Student: The target is methylated-DNA--protein-cysteine methyltransferase: MSELSKLTIKVPIGLLEITATDEAIVGVKPANHGENVEANDLAQKCKTELEEYFAGKRKNFDLPLADEGTDFQKQVWEQLQLIPYGQTRTYGEIAKMMGKPKASRAIGMANHNNPILILVPCHRVIGADGSLTGYAAGIEAKKYLLEFEKKNK

The starting minibinder is: MIKVDVDSVVKEMKEEAAGGTMKASELLEIIKKYAREADEDDEDDDEYFPLEDAEDFEHYMASLDFFLKKLGGELTLEQARKIVEELLR

The predicted pose of the binder on its target:
Amino acid sequence: MSELSKLTIKVPIGLLEITATDEAIVGVKPANHGENVEANDLAQKCKTELEEYFAGKRKNFDLPLADEGTDFQKQVWEQLQLIPYGQTRTYGEIAKMMGKPKASRAIGMANHNNPILILVPCHRVIGADGSLTGYAAGIEAKKYLLEFEKKNK
Amino acid sequence: MIKVDVDSVVKEMKEEAAGGTMKASELLEIIKKYAREADEDDEDDDEYFPLEDAEDFEHYMASLDFFLKKLGGELTLEQARKIVEELLR
């Protein structure tokens, strides 16, 4: 019985755990300690691309993603992936782009639930009090990523 | 607009978790219990967590349900308090 591949990397915002199937990246999340479980080729490719990103050498990712969530959450995460490197959008702008201008709070919650950090760039969505804390890298990591992208644009 | 009375949620959450834990589904029911329709012109918005309409509320609650299921089925009082304070305030 096959298991999910897990690979941990150390990056400027801390430890990140990559989780992948044979076909797709399914998670990039903060980690407290390292764990590697049968790292497959996709997990290794994701590690390499994240290392290139943090070295300032990569702005776009060439990785298949599979996220688990409601249809609405997936629509939000698709919109996040359209935000160019070094740019930001507000929650209201995302709501308008989705054709759901009244759903900004639900969009904020979906942004909080993003399972694949950086590759689905939830750090690029901003707004007053729209930031949620949780398992993601938090406000300091978000601030780092935004400043980093601005400097390397 | 739909408003959630977060202070009432916290109060009932404490009662439900008096034995030390509560079910995640019970927290969702408490949140739904204290959600009500309100006029957009209601000047007491600072006392409530506002959602723009029923569609916004439905999507928000589904996303929250999904998040809570990933944590498991049982929440300590401290976990439940953190969830309410971080996600509804």

How does it sit?

Tutor: The binder's third helix lies across target Phe72, Gln73 and the stretch from Lys100 to Asn113. Binder residues 49 to 51 rest against target Arg105, and binder Leu87 reaches target Met109 and His112. All structures and binding effects here are computed, with none measured. Each round mutates the incumbent, the best binder so far, and is compared with it.

Student: Round 1 makes Tyr60Lys and Lys70Arg. Tyr60 packs against target Arg105, Ala106 and Met109, while Lys70 grazes target Glu68. What happens?

Tutor: The pair is predicted to weaken binding, and no reliable pose emerges. Trading an aromatic ring for a positive charge beside target Arg105 may be the cost. The starting design stays.

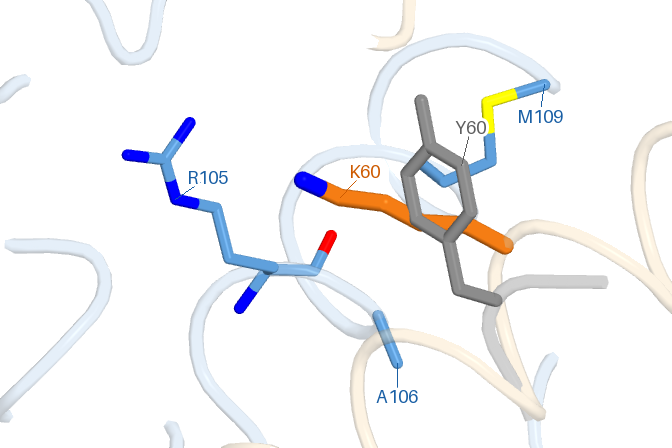
Tyr60Lys laid onto the starting pose near Arg105, Ala106 and Met109, with the old side chain gray, the new one orange and target residues blue. Here and below, any dashes link polar atoms that lie close in one sampled model; some don't hold up in repeat predictions, and the text doesn't count them.

Student: Round 2 tries Ser63Glu and Phe66Leu. Ser63 touches target Gln73 and Met109, with a backbone hydrogen bond to Asn113. Phe66 rests on target Glu68 and Gly69.

Tutor: These are predicted to strengthen binding, and both carry forward. Glu63 also reaches target Phe72 and Ala110 and adds hydrogen bonds to Gln73 and Asn113, whose amides suit a carboxylate. Leu66 only brushes the target, so Glu63 is the likelier contributor, though neither is tested alone.

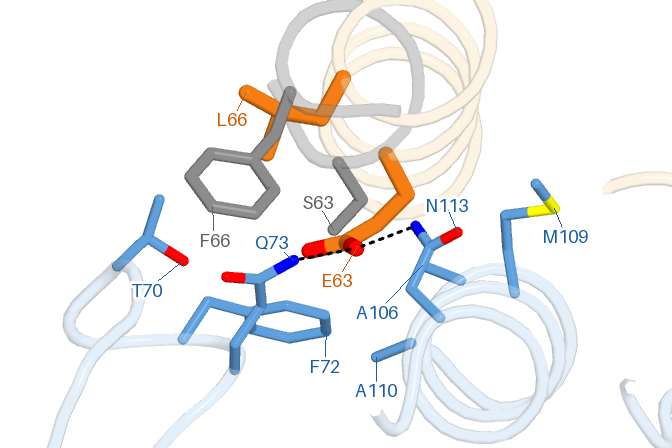
Ser63Glu and Phe66Leu with target Thr70, Phe72, Gln73, Met109 and Asn113.

Student: Round 3 brings Tyr60Trp, at the site against target Arg105, Ala106 and Met109, and Phe67Tyr, where the ring meets target Met109 and His112.

Tutor: The variant is predicted to strengthen binding and becomes the incumbent. Both rings keep the same partners, although binder Glu55 loses its salt bridge to target Lys100. Larger aromatics may cover the surface around target Met109 more fully.

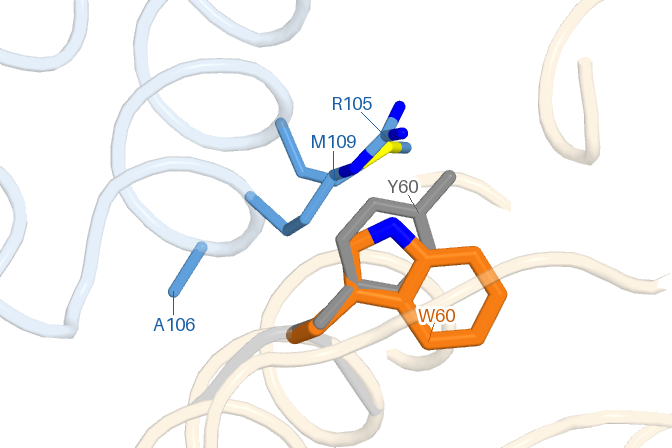
Tyr60Trp beside target Arg105, Ala106 and Met109.

Student: What about Glu52Gln and Leu66Ala in round 4? Glu52 lies against target Lys102, and Leu66 skims target Thr70 and Gln73.

Tutor: They are predicted to weaken binding sharply, leaving no dependable pose, and are dropped. Removing a negative charge near the lysine could matter, but the mutations cannot be separated.

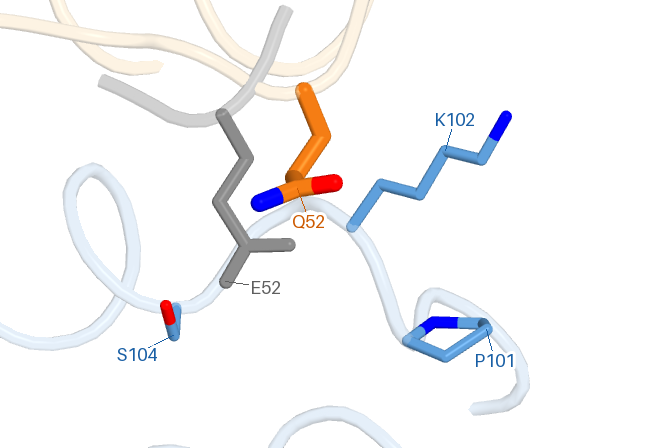
Glu52Gln near target Pro101, Lys102 and Ser104.

Student: Round 5 pairs Glu63Pro with Tyr67Arg. Glu63 hydrogen-bonds to target Gln73 and Asn113, and Tyr67 covers target Met109 and His112.

Tutor: This is predicted to weaken binding greatly, with no trustworthy pose, so the incumbent stands. Proline cannot make those side-chain bonds and may distort the helix, while arginine replaces a packing ring with a charge.

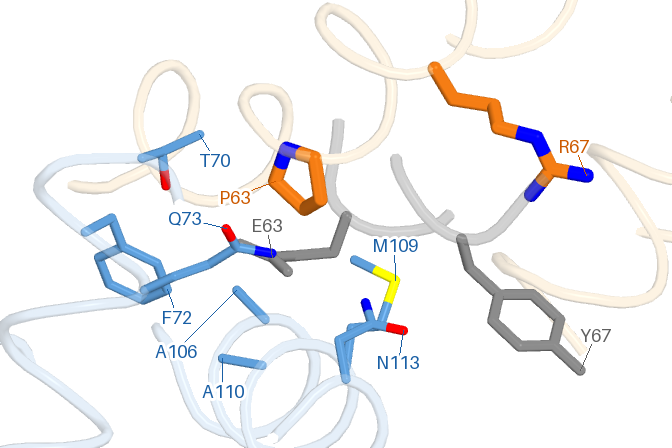
Glu63Pro and Tyr67Arg with target Phe72, Gln73, Met109 and Asn113.

Student: Round 6 has Glu52Leu, again beside target Lys102, and Asp56Asn. Asp56 touches target Lys102, Ala103 and Arg105 and hydrogen-bonds to the backbone of Ala106.

Tutor: Binding is predicted to weaken severely, the pose becomes uncertain, and neither is kept. Both remove negative charge facing a positive patch, which is a plausible cause.

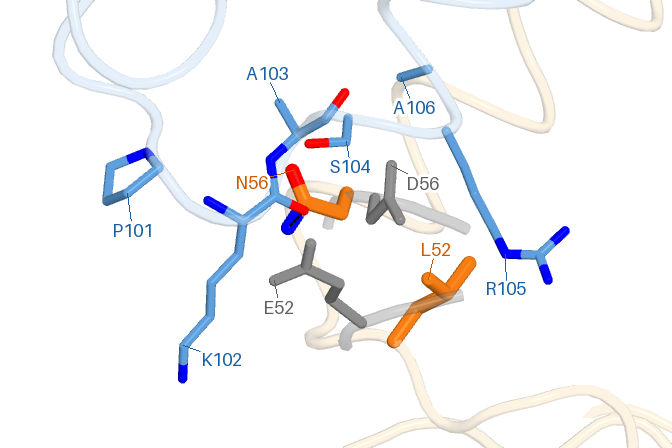
Asp56Asn and Glu52Leu along target Pro101 to Ala106.

Student: Round 7 makes Trp60Val and Leu66Lys. Trp60 sits against target Arg105, Ala106 and Met109, whereas Leu66 hardly reaches target Thr70 and Gln73.

Tutor: The pair is predicted to weaken binding substantially and is discarded, with no convincing pose. Valine is hydrophobic but probably too small to replace the ring, and the added lysine may also contribute.

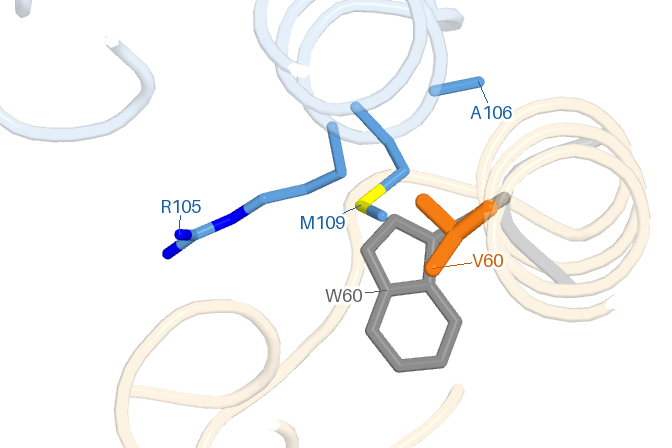
Trp60Val laid onto the incumbent's pose near target Arg105, Ala106 and Met109.

Student: Round 8 is His59Tyr. The histidine packs against target Phe72.

Tutor: This mutation is predicted to strengthen binding, and it joins the incumbent. Tyr59 keeps the same partner, perhaps giving the phenylalanine a broader, less polar face to pack against. With nothing else mutated, the credit belongs to this position.

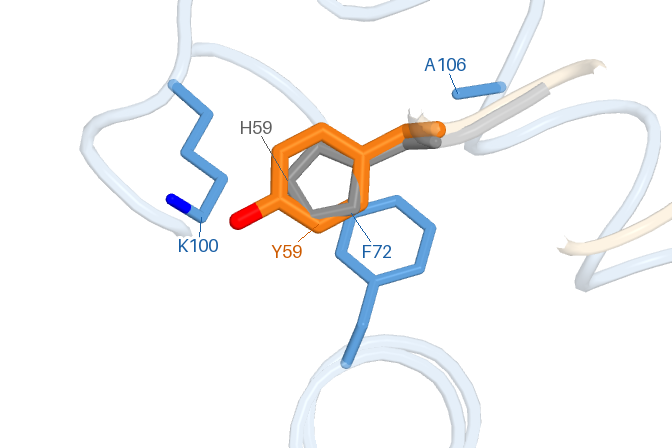
His59Tyr with target Phe72, Lys100 and Ala106.

Student: In round 9 come Glu55Gln and Tyr67Val. Glu55 now only grazes target Lys100, and Tyr67 lies on target Met109 and His112.

Tutor: Together they are predicted to weaken binding markedly, and no clear pose remains, so both are set aside. Valine probably cannot span what the ring covers, though the lost charge could matter too.

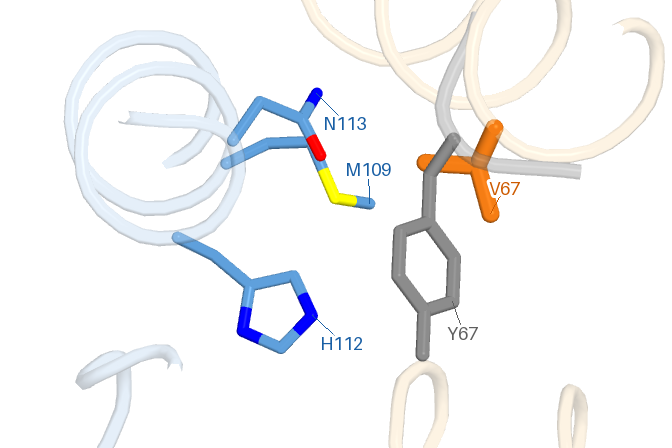
Tyr67Val near target Met109, His112 and Asn113.

Student: Round 10 tries Pro50Glu and Leu87Phe. Pro50 packs against target Arg105 and shares a backbone hydrogen bond with it. Leu87 touches target Met109 and His112.

Tutor: The result is predicted to strengthen binding, giving a new incumbent. Glu50 keeps the backbone bond and Phe87 keeps both partners. Binder Arg89 gains contacts with target Arg105 and Thr133, while binder Glu52 loses a hydrogen bond to target Ser104. A ring may fit the methionine and histidine better, or the added negative charge may help.

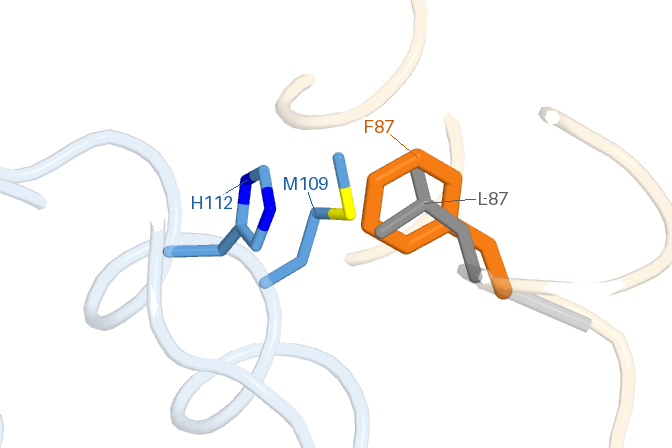
Leu87Phe beside target Met109 and His112.

Student: Round 11 combines Ala62Glu and Leu66Tyr. Ala62 has no lasting target contact, and Leu66 brushes target Thr70 and Gln73.

Tutor: Predicted binding is about the same, so the incumbent stays. Glu62 makes no steady contact either. Tyr66 packs against target Gln73 and Asn113, but extra contact need not bring a gain.

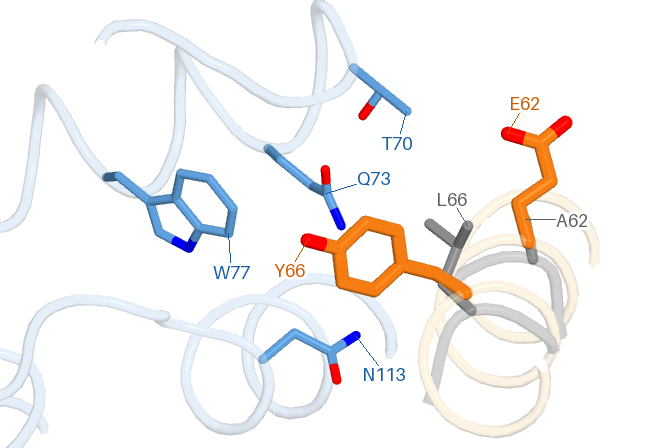
Leu66Tyr and Ala62Glu with target Thr70, Gln73, Trp77 and Asn113.

Student: Round 12 makes Asp56Trp and Glu63Lys. Asp56 now hydrogen-bonds to the target backbone at Arg105 and Ala106, and Glu63 to target Gln73 and Asn113.

Tutor: They are predicted to weaken binding heavily and are rejected, with no credible pose. Tryptophan likely crowds a site suited to a small acceptor, and lysine reverses the charge at 63.

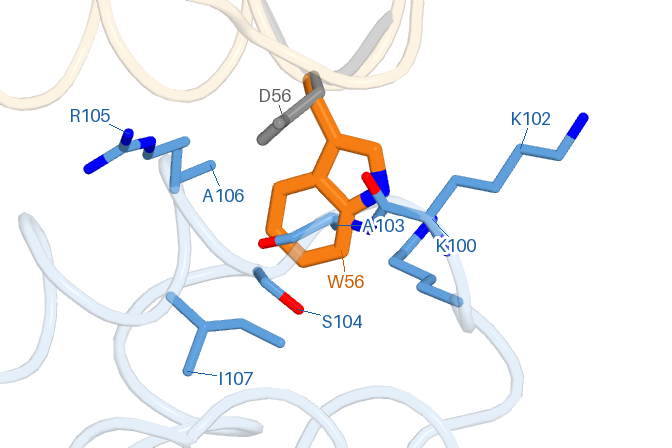
Asp56Trp laid onto the incumbent's pose along target Lys102 to Ile107.

Student: Round 13 pairs Asp45Glu, in a loop with no steady target contact, with Leu66Tyr, at the position skimming target Thr70 and Gln73.

Tutor: Predicted binding is essentially unchanged, and neither is adopted. Tyr66 touches target Asn113, while Glu45 finds no lasting partner. Position 66 seems peripheral.

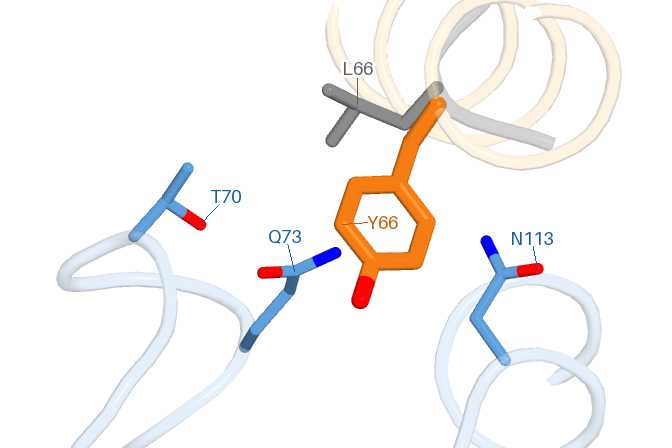
Leu66Tyr near target Thr70, Gln73 and Asn113.

Student: Round 14 has Asp46Gly and Leu51Phe. Asp46 lacks a stable target contact, and Leu51 rests on target Arg105.

Tutor: The prediction shows little difference in binding, so the incumbent holds. Phe51 rests on the same arginine, and Gly46 stays out of steady contact. Binder Arg89 loses its hold on target Arg105 and Thr133, suggesting those contacts are dispensable.

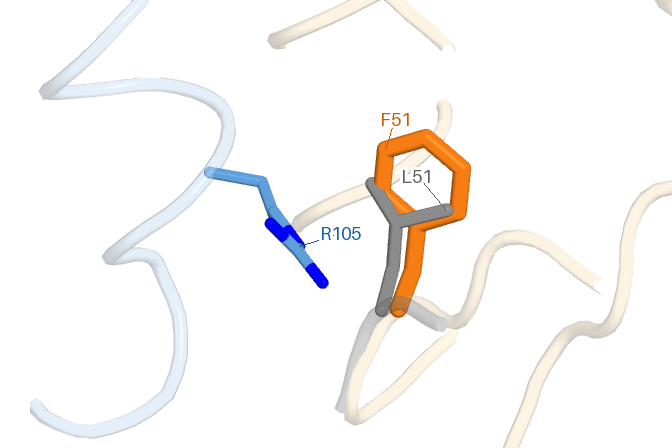
Leu51Phe beside target Arg105.

Student: Round 15 tries Asp56Asn and Tyr67Glu. Asp56 bonds to the target backbone at Arg105 and Ala106, and Tyr67 covers target Met109 and His112.

Tutor: This variant is predicted to weaken binding considerably and is not kept. Asn56 bonds to the target backbone at Lys102 and Ala106 but loses Arg105. Glu67 leaves target Met109 and only skims His112 and Asn113. Losing the charge at 56, the ring at 67, or both could explain it.

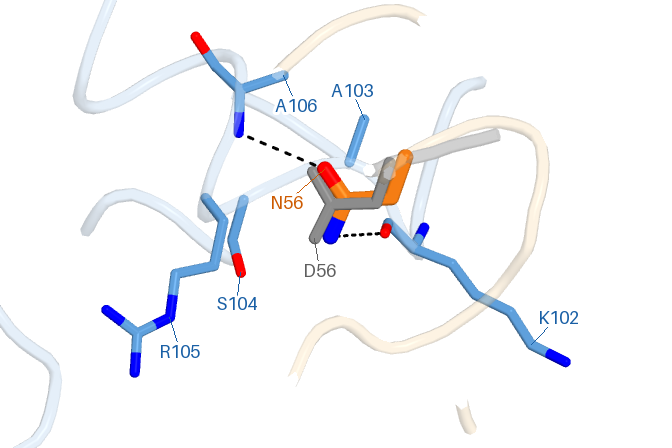
Asp56Asn along target Lys102 to Ala106.

Student: Which design is best overall?

Tutor: The one from round 10, carrying Pro50Glu, His59Tyr, Tyr60Trp, Ser63Glu, Phe66Leu, Phe67Tyr and Leu87Phe. Its modelled interface is confident, and it is predicted to bind far more strongly than the starting design. Its sequence is: MIKVDVDSVVKEMKEEAAGGTMKASELLEIIKKYAREADEDDEDDDEYFELEDAEDFEYWMAELDLYLKKLGGELTLEQARKIVEEFLR

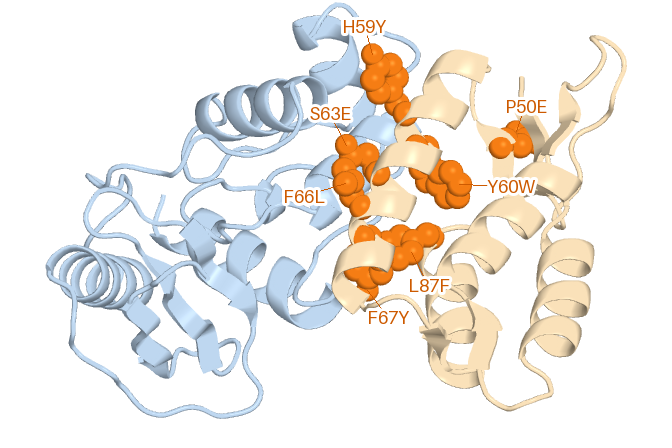
The final complex, with the target pale blue, the binder pale orange and side chains that differ from the start as orange spheres.

Student: So what does this target want from a binder?

Tutor: The predictions favor aromatic packing combined with well-placed acids. On the binder, that means Tyr59 against target Phe72, Trp60 against target Arg105 and Ala106, and Tyr67 and Phe87 over target Met109 and His112. They also favor Glu63 bonding to target Gln73 and Asn113, Asp56 meeting the target backbone at Arg105 and Ala106, and Glu52 and Glu55 near target Lys102 and Lys100. Binder positions 45, 46, 51, 62 and 66 look more tolerant.

They disfavor small or charged replacements for the rings at 60 and 67, proline or lysine at 63, and loss of the acids facing the target's positive patch. Those warnings all come from paired mutations, so each position's share remains uncertain.